Minibinder mutations against an L-2-amino-thiazoline-4-carboxylic acid hydrolase

The target is L-2-amino-thiazoline-4-carboxylic acid hydrolase from Candidatus Bathyarchaeota, possibly a single domain of it.

Target sequence: MSLQSPHEFYNVYRDDPAEAKREAYRIGQRMGLAIMEEEDIEGQGLKDLSEIIECAMRQIYGEHNTIVEDGRVIISNSGFCAIMRAALTHNFSWRWIDEHLAWPCLEGLASIVRCDYELRIPSARCRGDKECIHVFELKKDK

Starting binder: SNVLEDFFIDPEEKVIYKLQRSIKEVFDEAKKDGSISDEELKKLFNEVIDDFGKKKPNKEAIDYLKSLSADQLYQALVGTDNELWLKFITLLK

The two are predicted to dock like this:
């Protein structure tokens, strides 16, 4: 799939949310692989995940911060976001595009590092919060 | 090196995205000095706006961007002032 923007993605998948999430996940996997090759990242730890995420976020956000703390990767985003701006410009749901493109894409990206990282979204501007916070940690099920 | 832009930035919007990135880069570099005035910063921003205008000519949009203060321009293009940004996008139509 050679989709080039969030609004093209919305137009293709707006009536098929399950396929939207699957395609977004695959996009994230391609991004993760490309970043790992370009940055020569081979590990499976939280530091490796945080480096890949930082590279991705630097390219699409005006203001962001990625840290590793207490067994988690914590990502905070504010300011310009290409995905949010596309939703505002083309008058479609920011929440929809976060849920079906941005978050599944982030999950796909993390899956390249290790398949048992779990994403949680404690804060999201698309839900009315003041900033976006994404948290990755290893799934606790042992 | 620009793999992620290819996934998320429409080719038609890459000129706008480059404008946004250039404003951020000028701002970040200027703040390292710590002594730049708002007037000097806006002159640097206006040079970036002029370069954008060479690639996407639109007098109304260019005049609008130049009418903004340095802070307003930063908030419109890089920050969170979506009303200012949407006005710019509307003028580009």
């Amino acid at each position: 799939m050679s989709l080039q923007s969030p609004h093209e993605f919305y137009n293709v998948y707006r009536d098929d949310p399950a396929e939207a999430k699957r395609e977004a996940y695959r996009i994230g996997q391609r991004m993760g692989l490309a970043i790992m090759e370009e940055e020569d990242i081979e590990g499976q730890g939280l530091k490796d995940l945080s480096e890949i995420i930082e590279c991705a976020m630097r390219q699409i956000y005006g203001e962001h911060n990625t840290i590793v703390e207490d067994g988690r990767v914590i990502i905070s985003n504010s300011g310009f976001c290409a995905i949010m701006r596309a939703a505002l410009t083309h008058n479609f749901s920011w929440r929809w595009i976060d849920e079906h493109l941005a978050w599944p894409c982030l999950e796909g990206l993390a899956s390249i590092v290790r398949c048992d990282y779990e994403l949680r979204i404690p804060s999201a501007r698309c839900r009315g919060d003041k900033e976006c916070i994404h948290v990755f940690e290893l799934k606790k099920d042992k | 090196s620009n793999v992620l832009e290819d996934f998320f930035i429409d080719p038609e919007e890459k000129v706008i995205y480059k404008l946004q990135r250039s404003i951020k880069e000028v701002f970040d570099e200027a703040k390292k000095d710590g002594s730049i005035s708002d007037e000097e910063l806006k002159k640097l921003f206006n040079e970036v706006i002029d370069d954008f205008g060479k690639k996407k000519p639109n007098k109304e949009a260019i005049d609008y961007l130049k009418s903004l203060s340095a802070d307003q321009l930063y908030q419109a293009l890089v920050g969170t002032d979506n009303e200012l940004w949407l006005k710019f996008i509307t003028l580009l139509k």

Every structure and binding effect described here is computed, not measured.

1. E13->D against the target: no predicted effect. The shorter acid in binder helix 2 keeps the hydrogen bond to target H90, which may explain the tie. Elsewhere, binder P11 leaves target Q4, and binder K24 loses its hydrogen bond to the target G62 backbone. The starting design remains the current lead.

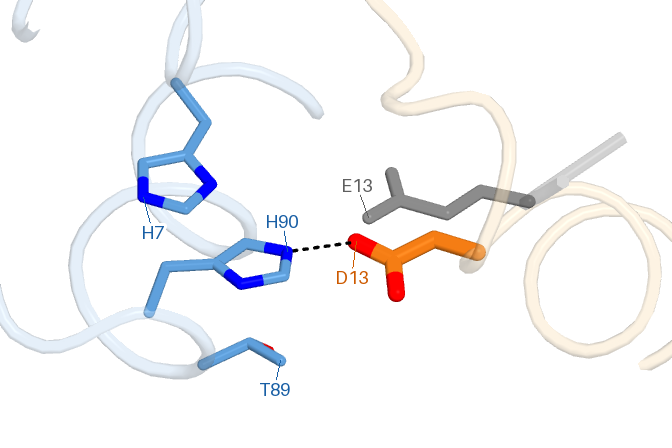
Binder E13->D near target H7, T89 and H90, with the old side chain gray, the new one orange and target residues blue. In every panel, a dashed line is a polar contact in that particular model; some don't hold up in repeat predictions, and the text doesn't count them.

2. E5->Q + Y17->F + W85->R in the binder is predicted to strengthen binding. In helix 1, E5 only grazes target Q59, whereas neutral Q5 packs and hydrogen-bonds with it. In helix 2, F17 gives up tyrosine's hydrogen bond to the target Q59 backbone and spreads from target F80 across Q59, I60 and Y61, suggesting that this patch suits a plain ring. In helix 6, binder R85 rests on target F80, though close to the like charge of target R85, which the tryptophan used to touch. The three mutations share the credit, and this candidate becomes the current lead.

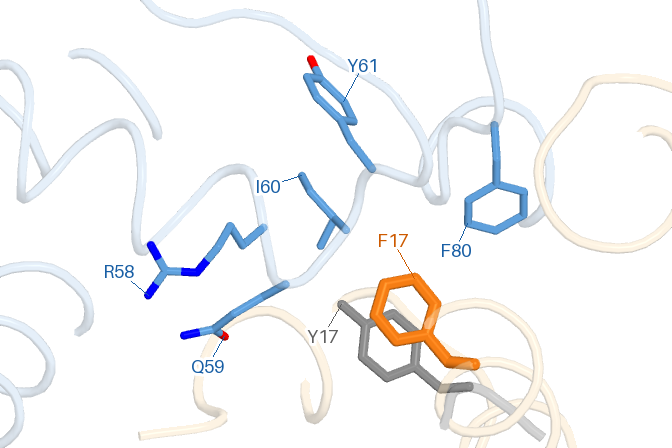
Binder Y17->F among target R58, Q59, I60, Y61 and F80, with the old binder laid onto the new pose.

3. S1->T + E13->V: predicted affinity is sharply down. No reliable binding arrangement emerges. In the current lead, S1 at the chain's tip only brushes target E38 and Q59, and E13 only brushes target R85 and T89, so lost contacts do not explain a drop this large. Both mutations are discarded.

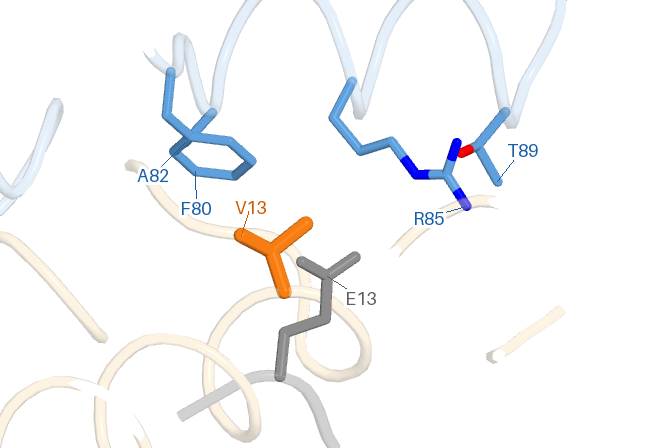
Binder E13->V beside target F80, A82, R85 and T89.

4. The Q5->E change seems to hurt predicted binding badly. The complex becomes uncertain when this one position reverts, replacing the amide that packs and hydrogen-bonds with target Q59. Glutamate cannot donate a side-chain hydrogen bond to that residue's backbone, a likely cause. The starting design does dock with E5, so the need for glutamine appears tied to the other mutations of candidate 2. Q5 stays.

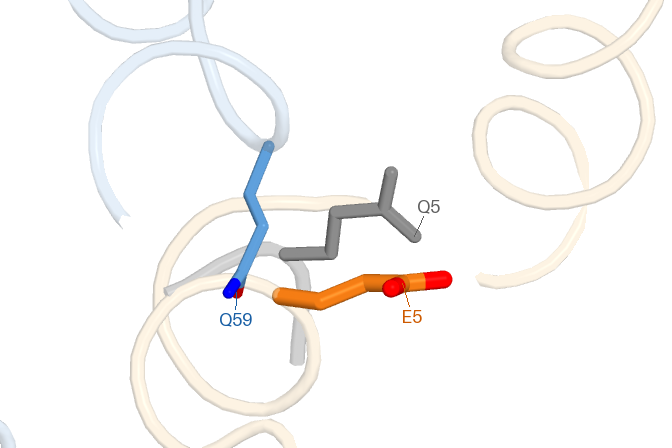
Binder Q5->E next to target Q59.

5. L4->S + K24->Y against the target: strongly unfavorable in the prediction. The binder has no dependable placement. L4 in helix 1 normally sits against target M31, A56, Q59 and I60, and K24 in helix 2 lies on target E63. A small polar serine probably leaves the largely nonpolar L4 site underfilled, but losing a positive charge near an acid could also matter. Neither mutation is kept.

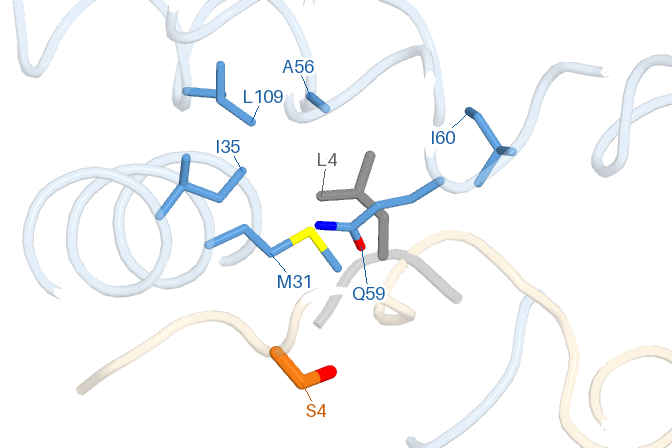
Binder L4->S with target M31, I35, A56, Q59, I60 and L109, the variant laid onto the earlier design's pose.

6. L4->F + Q5->E + V15->I in the binder is expected to weaken binding greatly. The docking is too uncertain to read new contacts. L4 and Q5 both grip target Q59 in the current lead, while V15 in helix 2 has no consistent partner on the target. Since Q5->E alone causes a similar collapse, this rejected candidate says little about the other mutations.

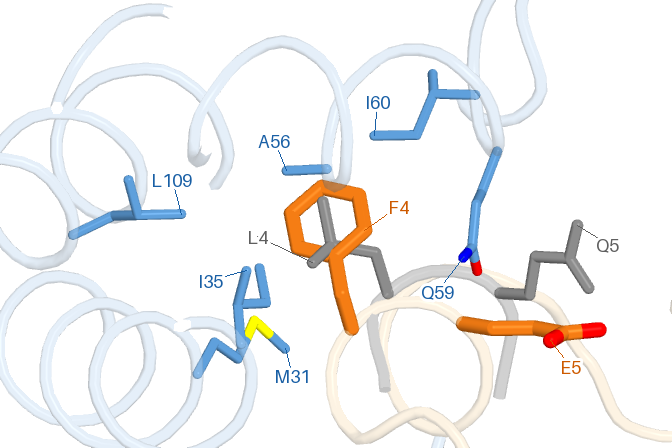
Binder L4->F + Q5->E near target M31, I35, A56, Q59, I60 and L109.

7. F8->A: computed affinity is far lower. Without this helix 1 ring, the binder finds no convincing position. F8 packs among target P6, I60, I83 and L101, a hydrophobic pocket that alanine's methyl group presumably cannot fill. The single mutation marks F8 as a likely anchor, and the current lead stands.

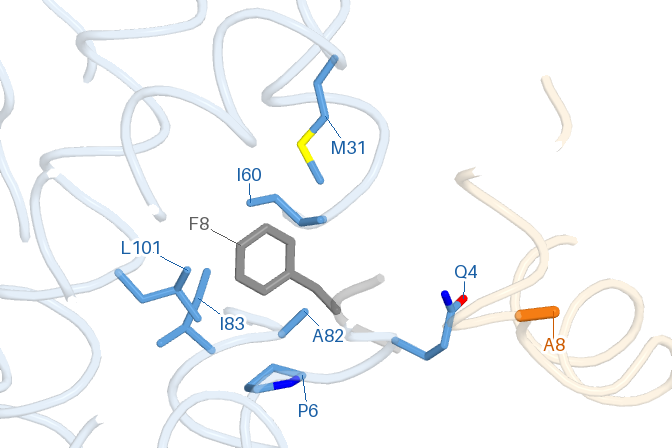
Binder F8->A with target Q4, P6, M31, I60, A82, I83 and L101, the variant laid onto the earlier design's pose.

8. The I9->M change seems to help predicted binding. From the loop after helix 1, isoleucine touches only target A82, while methionine also reaches target I60 and F80. Its longer, flexible side chain plausibly covers nonpolar surface that the branched one misses. This candidate becomes the current lead.

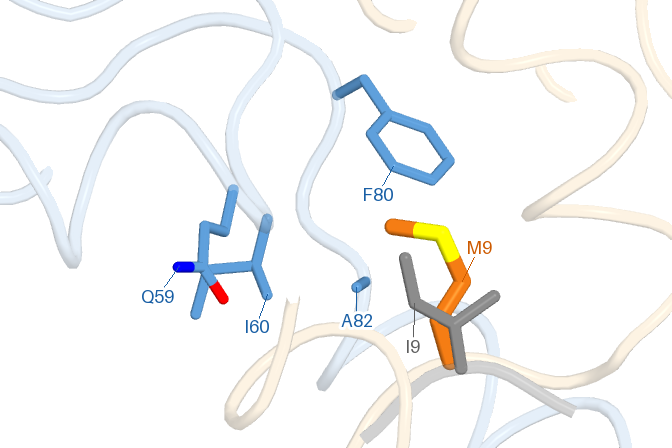
Binder I9->M beside target Q59, I60, F80 and A82.

9. F8->I + R85->D against the target: very unfavorable as modelled. Binder D85 replaces a like-charge encounter with a salt bridge to target R85, but no longer touches target F80. I8 keeps target P6 and I83 and trades L101 and C105 for I60 and A82. Binder M9 also loses target A82, binder D10 its hydrogen bond to target H90, and binder E13 its salt bridge to target R85. A poorer fit at position 8 may outweigh the new charge pair, though the mutations are not separated. Both are dropped.

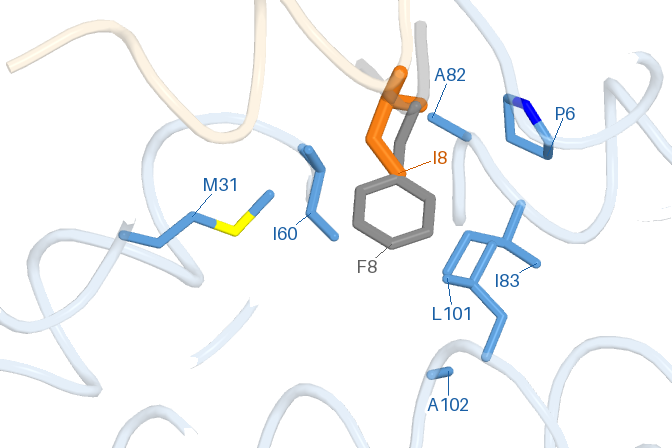
Binder F8->I among target P6, M31, I60, A82, I83, L101 and A102.

10. D10->S + K24->R in the binder is predicted to weaken binding. R24 stays on target E63 and adds a hydrogen bond to the target G62 backbone. In the loop, however, S10 loses aspartate's hydrogen bond to target H90 and finds no lasting replacement. That loss is the likelier cost, and the current lead keeps both original residues.

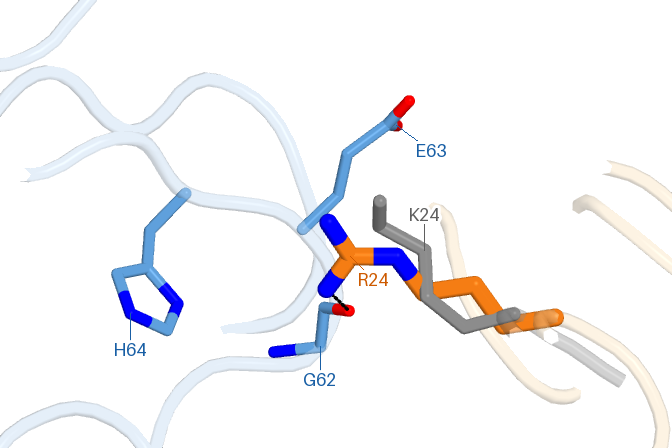
Binder K24->R near target G62, E63 and H64.

11. Y74->F: predicted affinity is about flat. Removing the hydroxyl in binder helix 5 ends a hydrogen bond to target E63, but the ring packs against that same residue. The bond apparently adds little beyond what packing can supply. The current lead is unchanged.

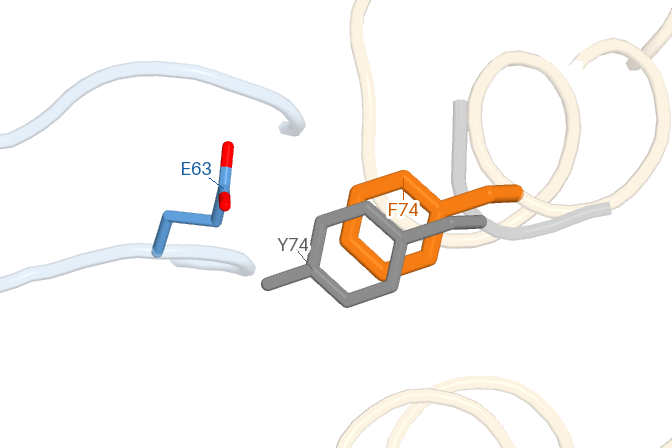
Binder Y74->F next to target E63.

12. The L4->F + E13->D + R85->Y change seems to hurt computed binding. F4 retains leucine's partners and extends to target C105 and L109, yet binder F7 comes away from target Q4, S5 and P6. D13 loses glutamate's packing on target F80 and salt bridge to target R85, contacts absent when the same mutation was neutral in candidate 1. Binder Y85 moves from target F80 to target R85. These losses may offset the larger ring's reach, and nothing is carried forward.

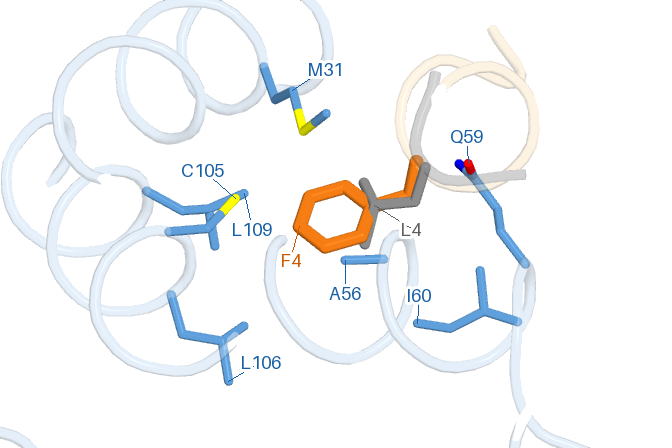
Binder L4->F among target M31, A56, Q59, I60, C105, L106 and L109.

13. E13->Y + Q20->I against the target: predicted favorable. Y13 gives up the salt bridge but still packs on target F80 and R85, and I20 takes over glutamine's contact with target F80. Both helix 2 positions now offer more nonpolar surface to that ring, a plausible shared benefit. Binder R21 also gains packing and a hydrogen bond at target G62, and binder N82 a hydrogen bond to target R85. The pair enters the current lead.

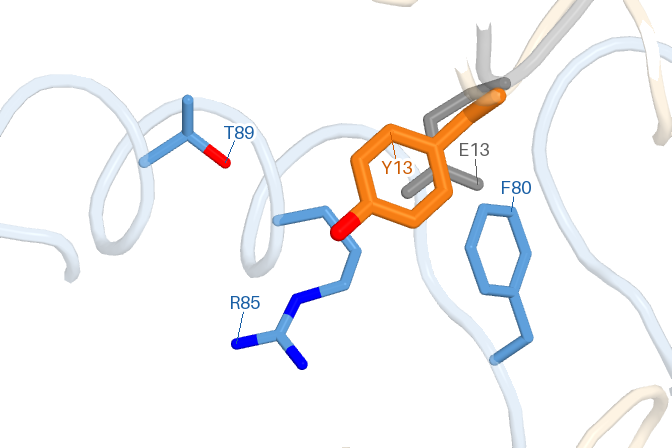
Binder E13->Y beside target F80, R85 and T89.

14. F17->Y + V78->L + R85->F in the binder is modelled as greatly weakening binding. Y17 hydrogen-bonds to the backbone of target R58 and Q59 but stops packing on target R58, I60, Y61 and F80. In helix 5, L78 keeps its backbone bond with target F80 while its packing shifts from target E63 to G62 and F80. Binder F85 swaps target F80 for target R85, and binder Q5 loses part of its hold on target Q59. The hydroxyl may pull ring 17 off its patch, echoing the starting design, but it is not tested alone. The current lead holds.

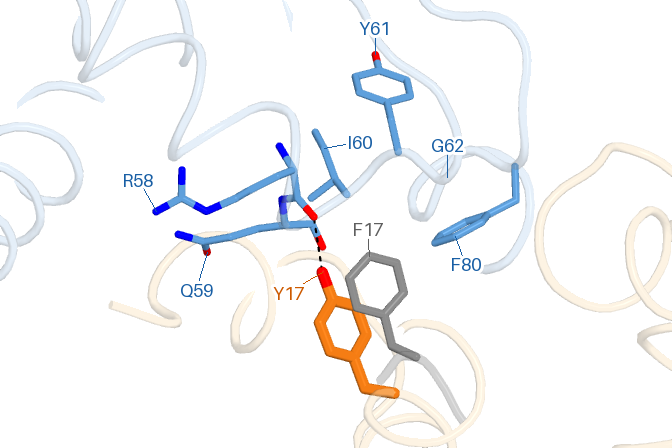
Binder F17->Y with target R58, Q59, I60, Y61, G62 and F80.

15. F7->Y + F8->I + R21->P: expected affinity is steeply down. No trustworthy complex results. F7 in helix 1 ordinarily packs on target L3 through P6, I27, M31 and L101, next to the F8 pocket. R21 hydrogen-bonds to the backbone of target Y61 and G62, which proline's side chain cannot do, and proline may also distort helix 2. Any of the three could be responsible, and all are discarded.

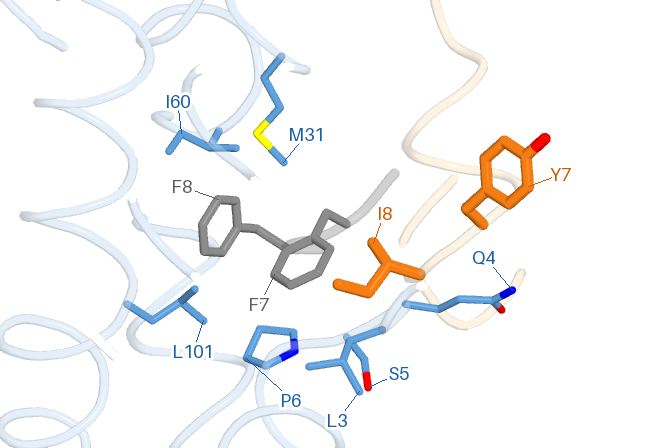
Binder F7->Y + F8->I with target L3, Q4, S5, P6, M31, I60 and L101, the variant laid onto the earlier design's pose.

16. The F8->W change seems to do serious harm to predicted binding. The binder no longer docks with any certainty. The pocket formed by target P6, I83, L101 and C105 may be too tight for tryptophan's double ring. Taken with the alanine result, this suggests that it needs a particular size and shape. F8 stays.

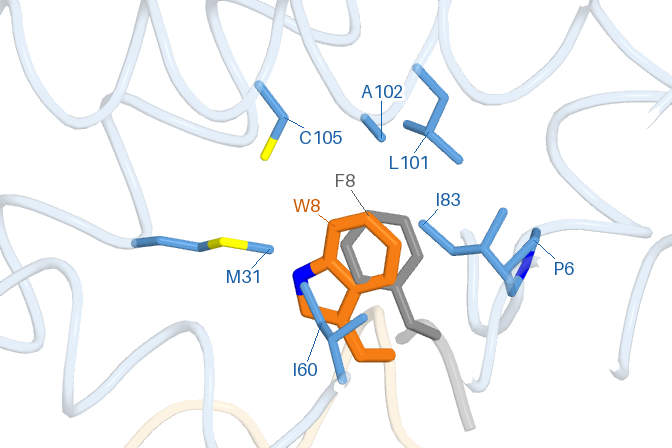
Binder F8->W among target P6, M31, I60, I83, L101, A102 and C105.

17. F7->Q + F8->I against the target: computed to be highly unfavorable. The binding geometry is unresolved. Both helix 1 rings are gone, and a polar amide is probably a poor substitute for F7 against target I27, M31 and L101. F8->I also appears in other poor candidates, so the cost of F7->Q itself is unknown. Neither is adopted.

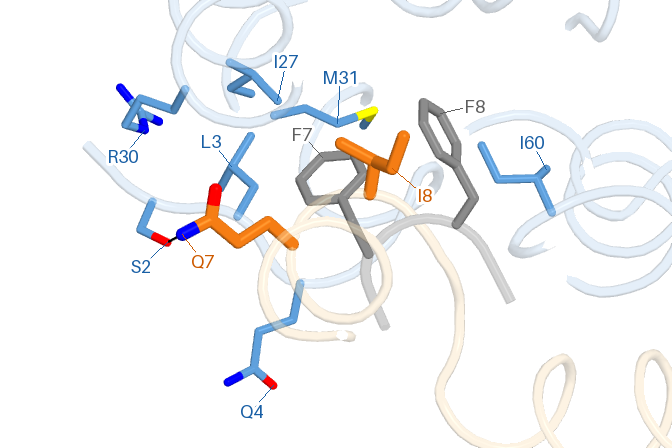
Binder F7->Q + F8->I near target S2, L3, Q4, I27, R30, M31 and I60.

18. M9->D in the binder is predicted to weaken binding severely. No credible placement remains. In the current lead M9 touches only target A82, so the lost contact alone seems too small an explanation. Placing a charge beside a nonpolar surface that accepts isoleucine and methionine is a more likely cause. M9 is retained.

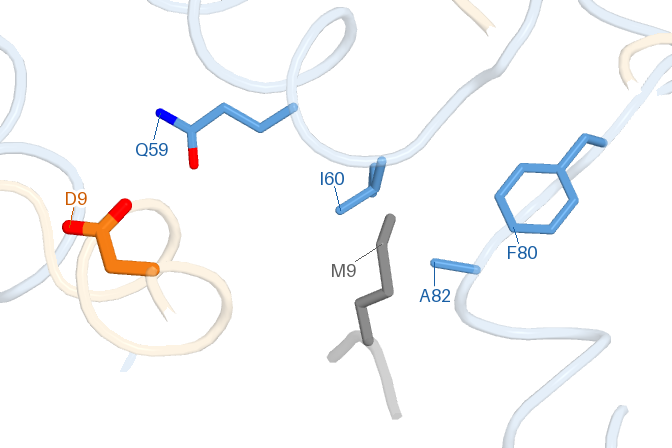
Binder M9->D with target Q59, I60, F80 and A82, the variant laid onto the earlier design's pose.

19. F8->Y + D10->Y + L77->F: modelled affinity is heavily down. The interface cannot be placed reliably. Y8 would bring a hydroxyl into the nonpolar F8 pocket, and Y10 replaces the acid that bonds to target H90. L77 in helix 5 has only marginal contact with target F80. The first two mutations are the likelier causes, and none of the three is kept.

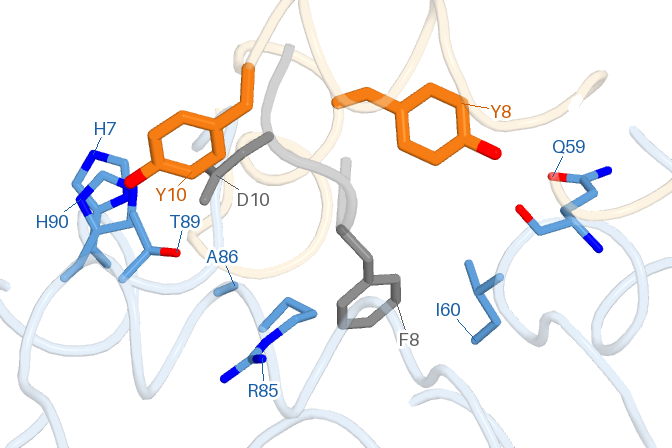
Binder F8->Y + D10->Y with target H7, Q59, I60, R85, A86, T89 and H90, the variant laid onto the earlier design's pose.

The best design overall is candidate 13, carrying E5->Q + I9->M + E13->Y + Y17->F + Q20->I + W85->R. It is predicted to bind far better than the start, with a confidently modelled interface.

Final binder: SNVLQDFFMDPEYKVIFKLIRSIKEVFDEAKKDGSISDEELKKLFNEVIDDFGKKKPNKEAIDYLKSLSADQLYQALVGTDNELRLKFITLLK

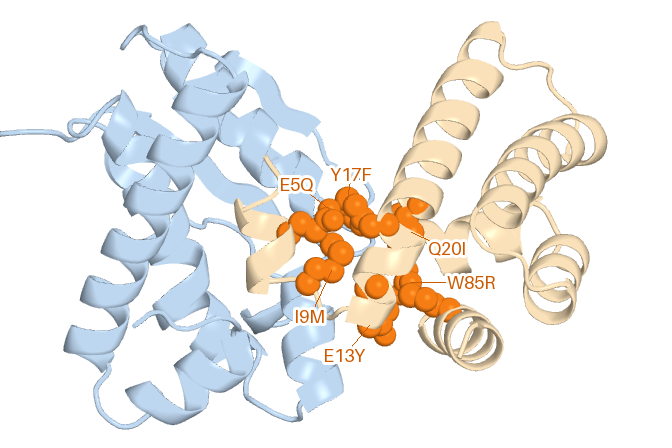
The whole final complex, with the target pale blue, the binder pale orange and side chains that differ from the start as orange spheres.

The predictions favor a binder whose first helix lays V3, L4, F7 and F8 on the hydrophobic surface around target P6, M31, I60, I83 and L101. Single mutations give the firmest guidance: phenylalanine at 8, a neutral amide at 5 for target Q59, and a flexible nonpolar residue at 9. Evidence from combined mutations favors Y13, F17 and I20 around target F80, and D10 facing target H90. Binder R21 and the backbone of V78 and G79 add hydrogen bonds to the target's loop backbone, while position 74 accepts tyrosine or phenylalanine.

The predictions argue against shrinking or enlarging F8, placing an acid at 5 or 9 and, less certainly, replacing L4 or F7 or restoring the hydroxyl at 17. They give well-fitted packing priority over added polar bonds: candidates that gain a salt bridge or hydrogen bond while disturbing existing contacts can still fall behind.